Mutations in a nanobody designed against a Streptomyces Rieske domain-containing protein

The target is a Rieske domain-containing protein from Streptomyces, with the sequence: MTHPVDSAVAPSAQVPSVTLKLDDIPERTPHPVTIGRRALLLFRYGDWVYATAARCTHQGVELADGELSGSLLRCPWHGVKFDIRTGARVNQPNCRDLRTFRTEVEDDQVTVYDQAISAPKGATS

The starting nanobody binder, numbered sequentially along its chain as the target is, has the sequence: EVQLVESGGGLVQPGGSLRLSCAASGVTFDDYIMGWFRQAPGKGREFVATHSVIGGKERTNYADSVKGRFTISRDNAGNSVYLQMNSLRAEDTAVYYCLFLEVEGTDLPTFYDYWGQGTQVTVSS

Structure prediction before any mutation:
């Protein structure tokens, strides 16, 4: 993306959000953020920023210490893997997908919304 | 076969400088993220610096702990990146790993990571 396009999507009335400088998000590293009381993780890959829930869906384990391989995040406990782009679990079919959250990258800033993406394009659906 | 070969590590006094090199072969430099992570004893790998080209847009990104002291650059003619490390401190002591992230796709890109073997940097007071 040679220059971010202004998002036409304004948050719905009262959707909580946080805005960060893109440069403050370390590359390819789980980065904790909080919107109100909701703990999220950000993952920056160049101009893409993905946002997921901070805790594994199965046992509530903190994912900030998870190991990344490409776009897959491995939970540090039982090795459940999630695609951080879509939330899809890869290797445990009886586990729920990880929630992902809407982000918008614009003018070297990223806005993260407390607005879950129910199904990313083509993921579990 | 993708290969990443790091060089330039060594022993240096605090306040000194080193320049690391990472030579890549077997990769295509279409869309990519390339750079450096480091691992100190008893710790996980930590982001240091990246250089990326995605959709023709070039970026550098630095960990807060190294901003202003480290500079990443790329050889325009070759398949190498360099990390100039100035004002070195004891906490910079680590094995430095080269990372190449191959980027495929545009809307929901797939990332493939390749790692070098590492080069030791020791800053001793």
């Amino acid at each position: 993306m040679t220059h971010p396009v202004d998002s036409a999507v304004a948050p719905s009335a009262q959707v909580p959000s946080v805005t960060l400088k893109l440069d403050d998000i370390p590359e390819r590293t789980p980065h904790p953020v909080t919107i109100g009381r909701r703990a999220l993780l950000l993952f920056r890959y160049g101009d893409w920023v993905y946002a997921t829930a901070a805790r594994c869906t199965h046992q509530g384990v903190e994912l900030a210490d998870g190991e990344l391989s490409g776009s897959l995040l491995r939970c540090p406990w039982h090795g459940v893997k999630f695609d951080i782009r879509t939330g899809a679990r890869v290797n445990q079919p009886n586990c729920r997908d990880l929630r992902t959250f809407r982000t918008e990258v614009e003018d070297d800033q990223v806005t993260v919304y407390d607005q879950a993406i129910s199904a990313p394009k083509g993921a579990t659906s | 076969e993708v290969q990443l070969v790091e060089s330039g590590g060594g022993l240096v006094q605090p306040g000194g400088s080193l320049r690391l090199s990472c030579a890549a072969s077997g990769v295509t430099f279409d869309d990519y993220i390339m750079g450096w992570f480091r691992q100190a004893p008893g710790k996980g790998r930590e982001f240091v610096a990246t250089h990326s080209v995605i959709g023709g847009k070039e970026r550098t990104n630095y960990a807060d702990s190294v901003k202003g002291r480290f500079t990443i650059s790329r050889d325009n003619a070759g398949n190498s990146v360099y990390l100039q490390m100035n004002s070195l401190r004891a906490e910079d002591t680590a094995v430095y790993y080269c990372l190449f992230l191959e980027v495929e796709g545009t809307d929901l890109p797939t990332f493939y990571d390749y790692w070098g073997q590492g080069t030791q940097v020791t800053v001793s007071s």

All structures and effects on binding described here are computed predictions, not measurements.

In round 1, the computed binding call for T50→S + G55→P + R59→K is a large loss. These CDR2 mutations leave the binder without a reliable pose. In the parent sequence, the best design so far, T50 hydrogen-bonds to target E27, R59 forms salt bridges with target D47 and D108, and G55 makes no lasting contact. Even the conservative serine and lysine alter packing and hydrogen-bond geometry, and proline constrains the backbone, but their effects cannot be separated.

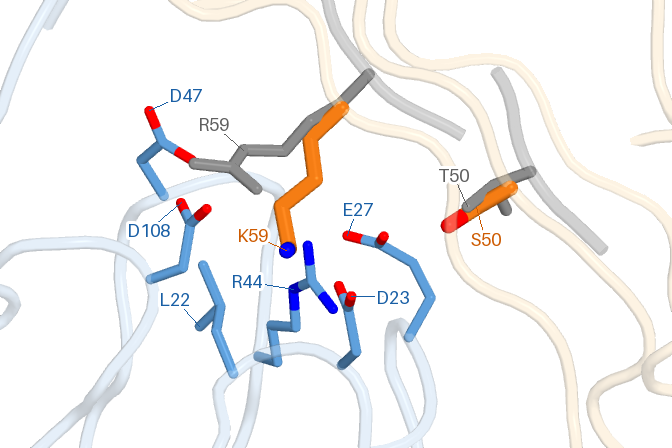
Binder R59→K and T50→S are laid onto the parent pose near target E27, R44, D47 and D108, with old side chains gray, new ones orange and target residues blue. In every panel, a dashed line is a polar contact in that particular model; a bond that most other predictions lack is treated as absent in the text.

In round 2, introducing P109→T into the binder gives a predicted affinity that is severely compromised. P109, in CDR3, rests against target W48 and hydrogen-bonds through its backbone to target R85. The threonine variant has no dependable placement, suggesting that the proline ring both fits the tryptophan and holds the loop in shape.

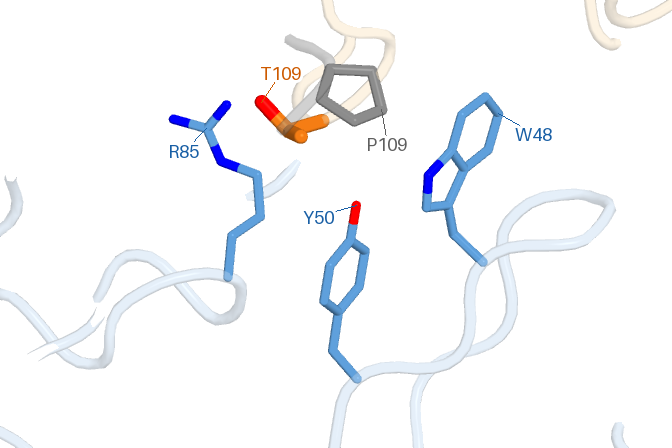
Binder P109→T is laid onto the parent pose beside target W48, Y50 and R85.

In round 3, should I54→V + P109→D + D113→S be made, recognition of the target is expected to deteriorate sharply. In the parent, I54 in CDR2 and P109 both lean on target W48. D113 in CDR3 pairs with target R28, lies against S69 and G70, and hydrogen-bonds to the G70 backbone. The variant disturbs both sites and cannot be placed with confidence, so no single mutation can be blamed.

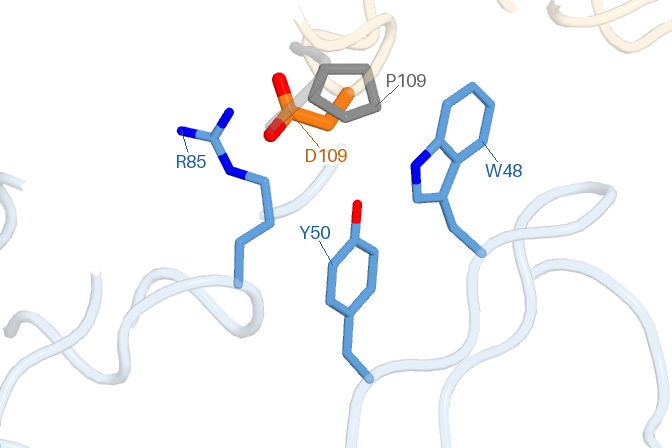
Binder P109→D is laid onto the parent pose near target W48, Y50 and R85.

In round 4, the modelled binding call for P109→L is a large loss. No convincing complex emerges, although leucine offers a nonpolar surface for target W48. Hydrophobicity alone therefore seems unable to replace the compact ring and restricted backbone of proline.

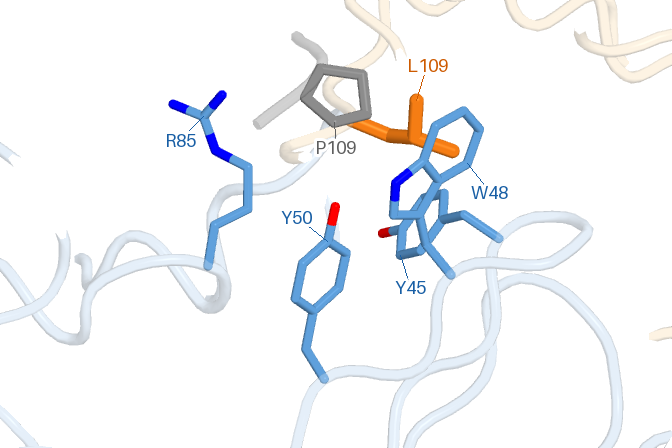
Binder P109→L is laid onto the parent pose among target Y45, W48, Y50 and R85.

In round 5, R59→L gives a computed affinity that is greatly compromised, and the pose becomes uncertain. Leucine cannot form the arginine's salt bridges with target D47 and D108. Those attractions apparently outweigh any repulsion between binder R59 and the nearby target R44.

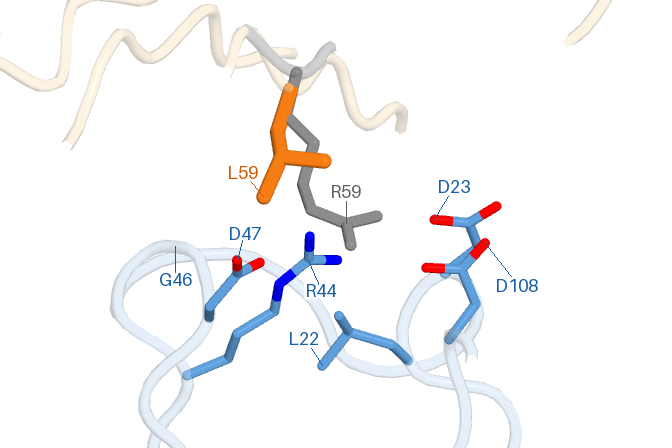
Binder R59→L is laid onto the parent pose near target R44, D47 and D108.

In round 6, should F111→W be made, predicted recognition will deteriorate markedly. F111, in CDR3, nestles against target Y45 and Y50. Tryptophan is also aromatic but yields no trustworthy pose, perhaps because its larger ring system does not fit beside these tyrosines.

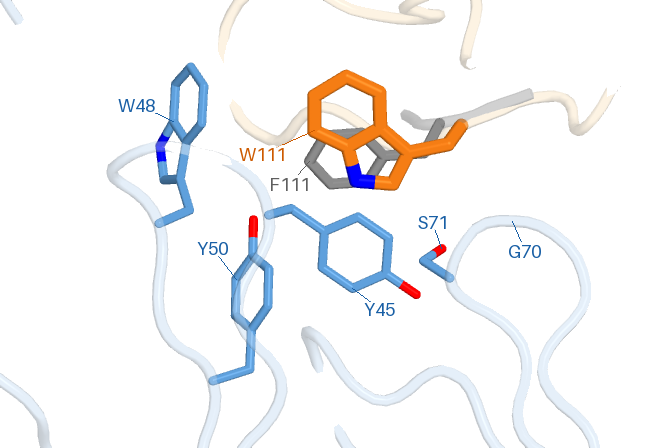
Binder F111→W is laid onto the parent pose among target Y45, W48, Y50 and G70.

In round 7, the predicted binding call for P109→I + F111→I + D113→E is a large loss. The variant gives up the proline at target W48 and the aromatic ring at target Y45 and Y50, and lengthens the acid facing target R28. Its placement is unresolved. The earlier substitutions make position 109 a suspect, although any of these changes could contribute.

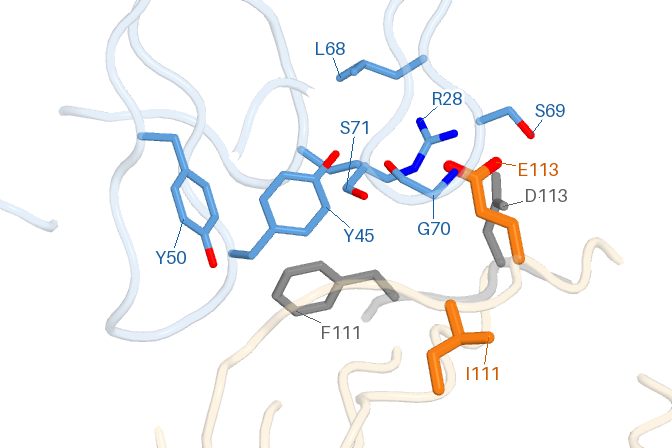
Binder D113→E and F111→I are laid onto the parent pose near target R28, Y45, Y50, S69 and G70.

In round 8, D113→I gives an expected affinity that is heavily compromised, again without a reliable pose. The isoleucine side chain can neither pair with target R28 nor hydrogen-bond to the backbone of target G70. This polar site probably needs a polar partner.

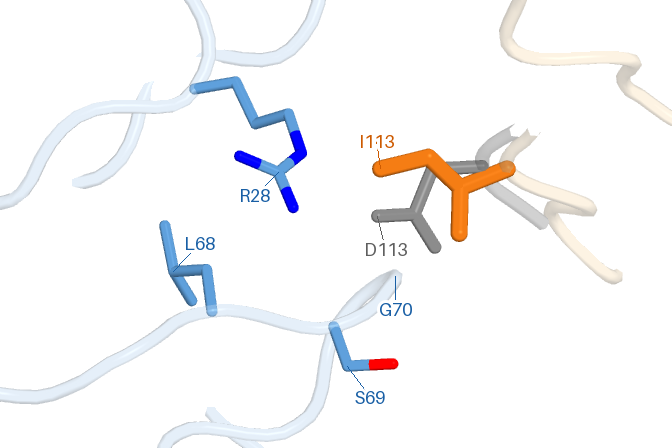
Binder D113→I is laid onto the parent pose beside target R28, S69 and G70.

In round 9, should L108→V be made, modelled recognition will deteriorate. Binder L108, in CDR3, lies along target R85 and hydrogen-bonds to it through the main chain. The variant has no well-defined pose. Valine is shorter and branches closer to the backbone, so it may cover the arginine less well or shift the loop. The starting sequence remains the parent.

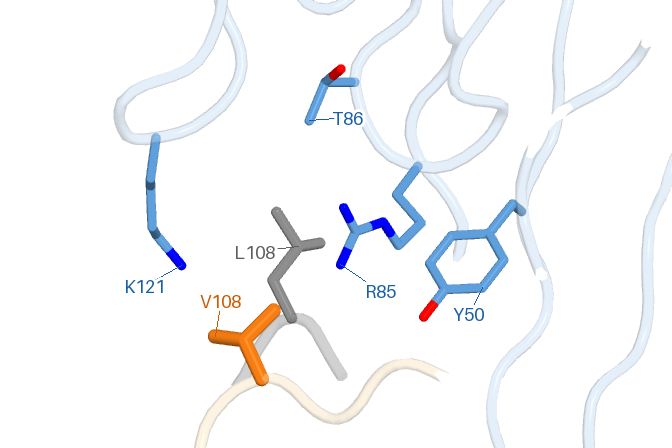
Binder L108→V is laid onto the parent pose near target Y50, R85 and T86.

In round 10, the computed binding call for L99→D is a gain. At the base of CDR3, leucine only grazes target R28, whereas aspartate forms a salt bridge with it, a plausible source of the benefit. Binder D113 loses its own bridge to R28, so the arginine effectively changes partners. The backbone of binder T106 gains a hydrogen bond to target W48, while those from binder T50 to target E27 and from binder T110 to target R85 disappear. This variant becomes the parent sequence.

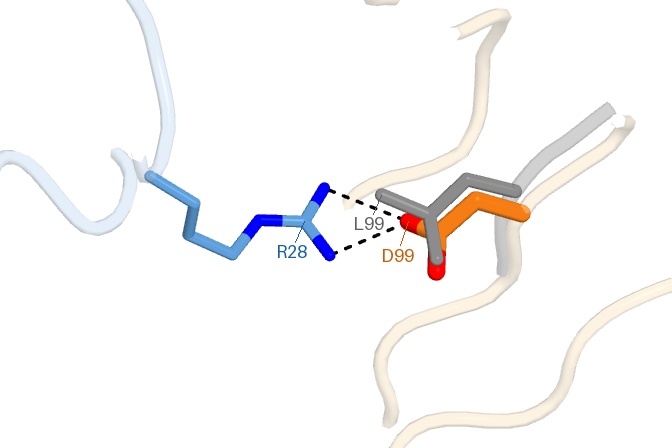
Binder L99→D is shown with target R28.

In round 11, introducing F29→S gives a predicted affinity that is improved. Neither side chain at this CDR1 position makes a persistent contact with the target. Elsewhere, binder framework residue N61 recovers a hydrogen bond to target R44 seen in the starting design. Any effect is presumably indirect, and the contacts do not establish its cause. The mutation is carried forward.

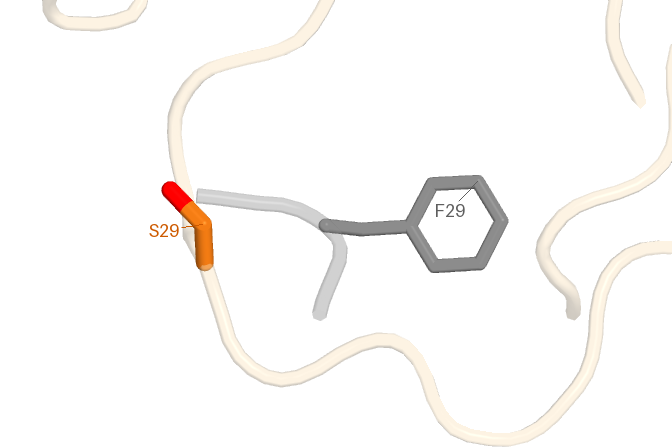
Binder F29→S is shown with the old binder laid onto the new pose and no target residue close enough to draw.

In round 12, should P109→D be made alone, recognition is predicted to deteriorate drastically. The proline's contacts with target W48 and R85 give way to an uncertain pose. An acid might seem suited to the neighboring arginine, but like threonine and leucine it lacks the ring that this position appears to need.

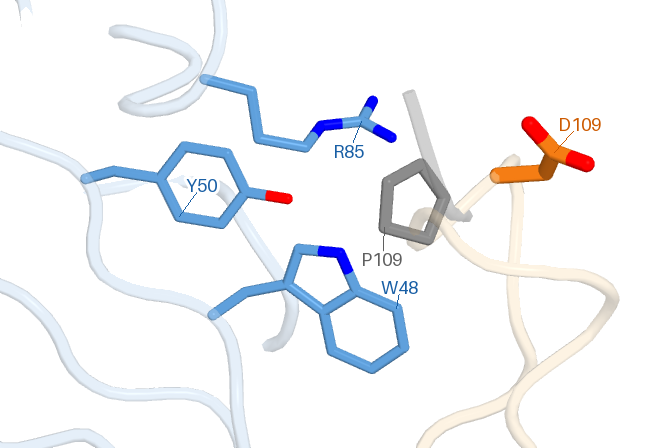
Binder P109→D is shown near target W48, Y50 and R85.

In round 13, the modelled binding call for D99→E is a loss. Both acids form a salt bridge with target R28, so the contacts do not explain the difference. The longer, more flexible glutamate may simply fit less comfortably, and the parent keeps aspartate.

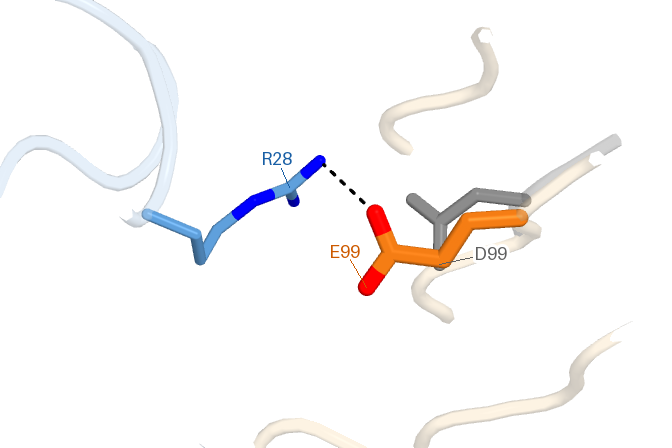
Binder D99→E is shown with target R28.

In round 14, Y112→T gives a computed affinity that is improved. This CDR3 position has no stable contact with the target before or after. Its neighbor F111 now also rests on target G70, while binder N61 loses its hydrogen bond to target R44. The smaller side chain may let the loop seat F111 more closely, and the mutation joins the parent sequence.

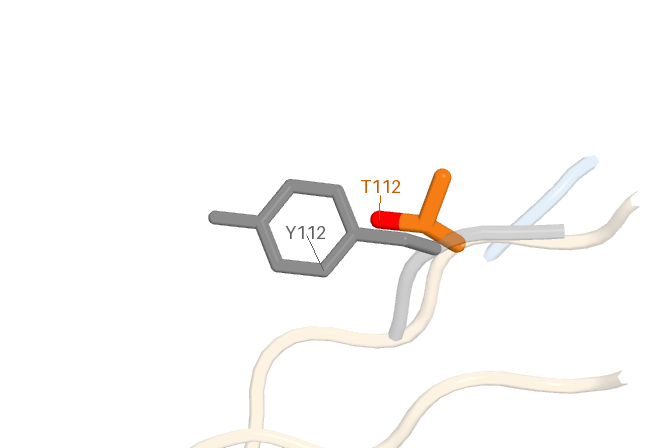
Binder Y112→T is shown with no target residue close enough to draw.

In round 15, should D31→S + D99→L + T110→E be made, recognition is expected to improve. In CDR3, E110 forms a salt bridge with target R85, which threonine only brushed. The restored L99 gives up the bridge to target R28, and binder D113 takes it back. Binder T50 again hydrogen-bonds to target E27, binder L101 no longer rests on R28, and position 31 in CDR1 remains without a steady contact. Giving each target arginine an acidic partner is a plausible advantage, but no mutation is isolated. All three are carried forward.

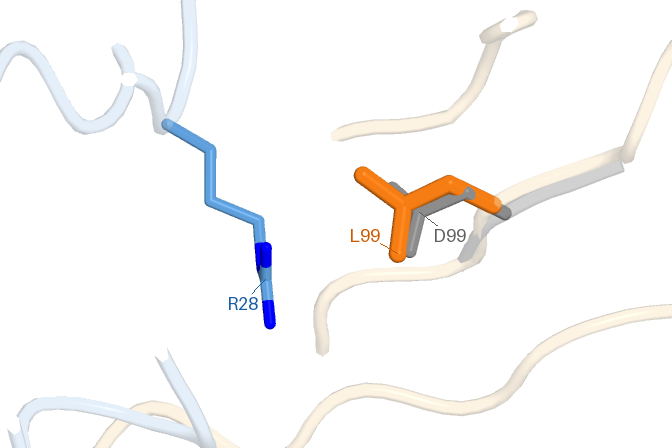
Binder D99→L is shown with target R28.

In round 16, the predicted binding call for I33→P is a loss. Isoleucine at this CDR1 position spans target E27, Y45 and G46, whereas proline keeps only E27. Binder T50 loses its hydrogen bond to E27, and binder N61 leaves target R44 and the I25 backbone for the backbones of target D23 and E27. A new salt bridge from binder K57 to target D108 apparently does not offset the reduced packing.

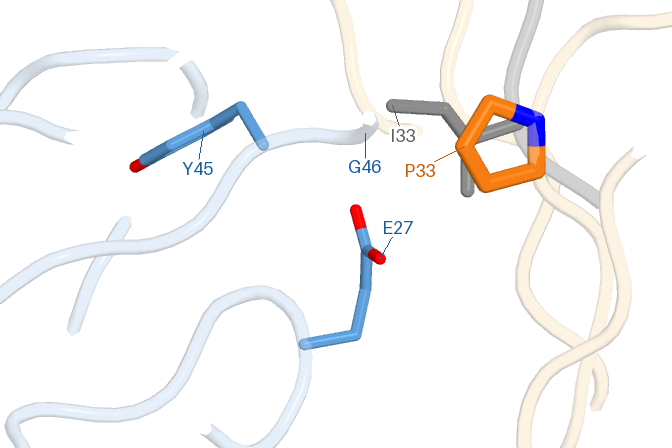
Binder I33→P is shown beside target E27, Y45 and G46.

In round 17, introducing L99→Y + L101→I + F111→E gives a modelled affinity that is severely compromised. Within CDR3, Y99 now lies against target R28, but I101 loses the leucine's contact with target Y45 and just reaches G70. F111 had been surrounded by target Y45, W48, Y50, G70 and R85, whereas E111 only skims S69. Other contacts rearrange, with binder L108 leaving target T86 and meeting Y45. Removing the phenylalanine from this largely aromatic site is a likely cause, though the combination cannot prove it.

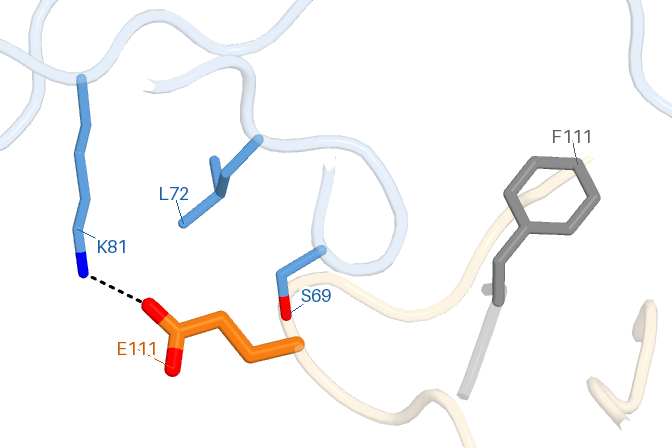
Binder F111→E is shown near target S69, L72 and K81, with the old binder laid onto the new pose.

In round 18, should L101→Q be made, computed recognition will deteriorate sharply. Glutamine keeps the contact with target Y45 and adds target R28. However, binder T50 loses its hydrogen bond to target E27, and binder N61 shifts from the backbone of target I25 to that of E27. A polar amide may suit the tyrosine surface less well than leucine, although the contacts only partly explain so large a drop.

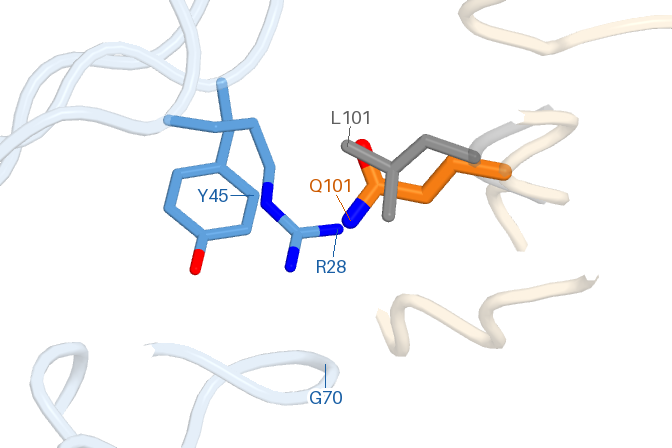
Binder L101→Q is shown beside target R28, Y45 and G70.

The best design overall is the round 15 variant, which differs from the start by F29→S + D31→S + T110→E + Y112→T. It is predicted to bind far better than the starting sequence, with a confidently modelled interface.

Its sequence is: EVQLVESGGGLVQPGGSLRLSCAASGVTSDSYIMGWFRQAPGKGREFVATHSVIGGKERTNYADSVKGRFTISRDNAGNSVYLQMNSLRAEDTAVYYCLFLEVEGTDLPEFTDYWGQGTQVTVSS

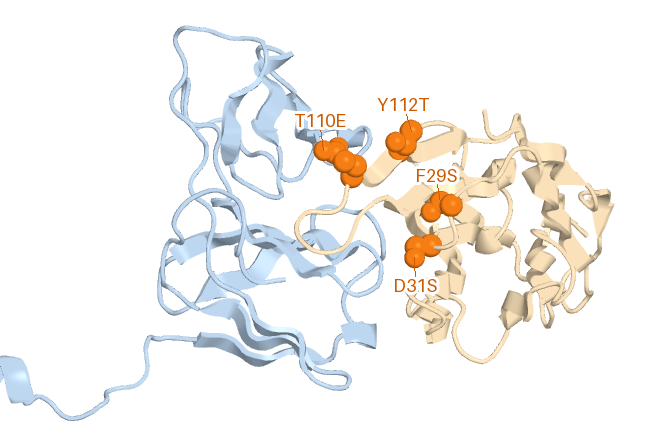
The final complex is shown with the target pale blue, the binder pale orange and side chains that differ from the start as orange spheres.

The predictions favor a binder that covers the target's aromatic patch of Y45, W48 and Y50 with closely fitting nonpolar side chains. On the binder, this means phenylalanine at 111, proline at 109, leucine at 101 and isoleucine at 33, with leucine at 108 lying along target R85. Around that patch they favor complementary charge: binder R59 for target D47 and D108, an aspartate at binder 113 or 99 for target R28, and probably glutamate at binder 110 for target R85. Binder F47, T50 and N61 complete the interface along target I25 to E27, and binder I54 adds packing on target W48, though none is tested alone. Smaller polar residues are favored at binder 29 and 112, which make no steady contact.

The changes to avoid, by these predictions, are replacing the proline at binder 109, enlarging the ring at 111, shortening 108, placing glutamine at 101 or proline at 33, lengthening an acid at 99, and exchanging the charges at 59 or 113 for hydrophobic side chains.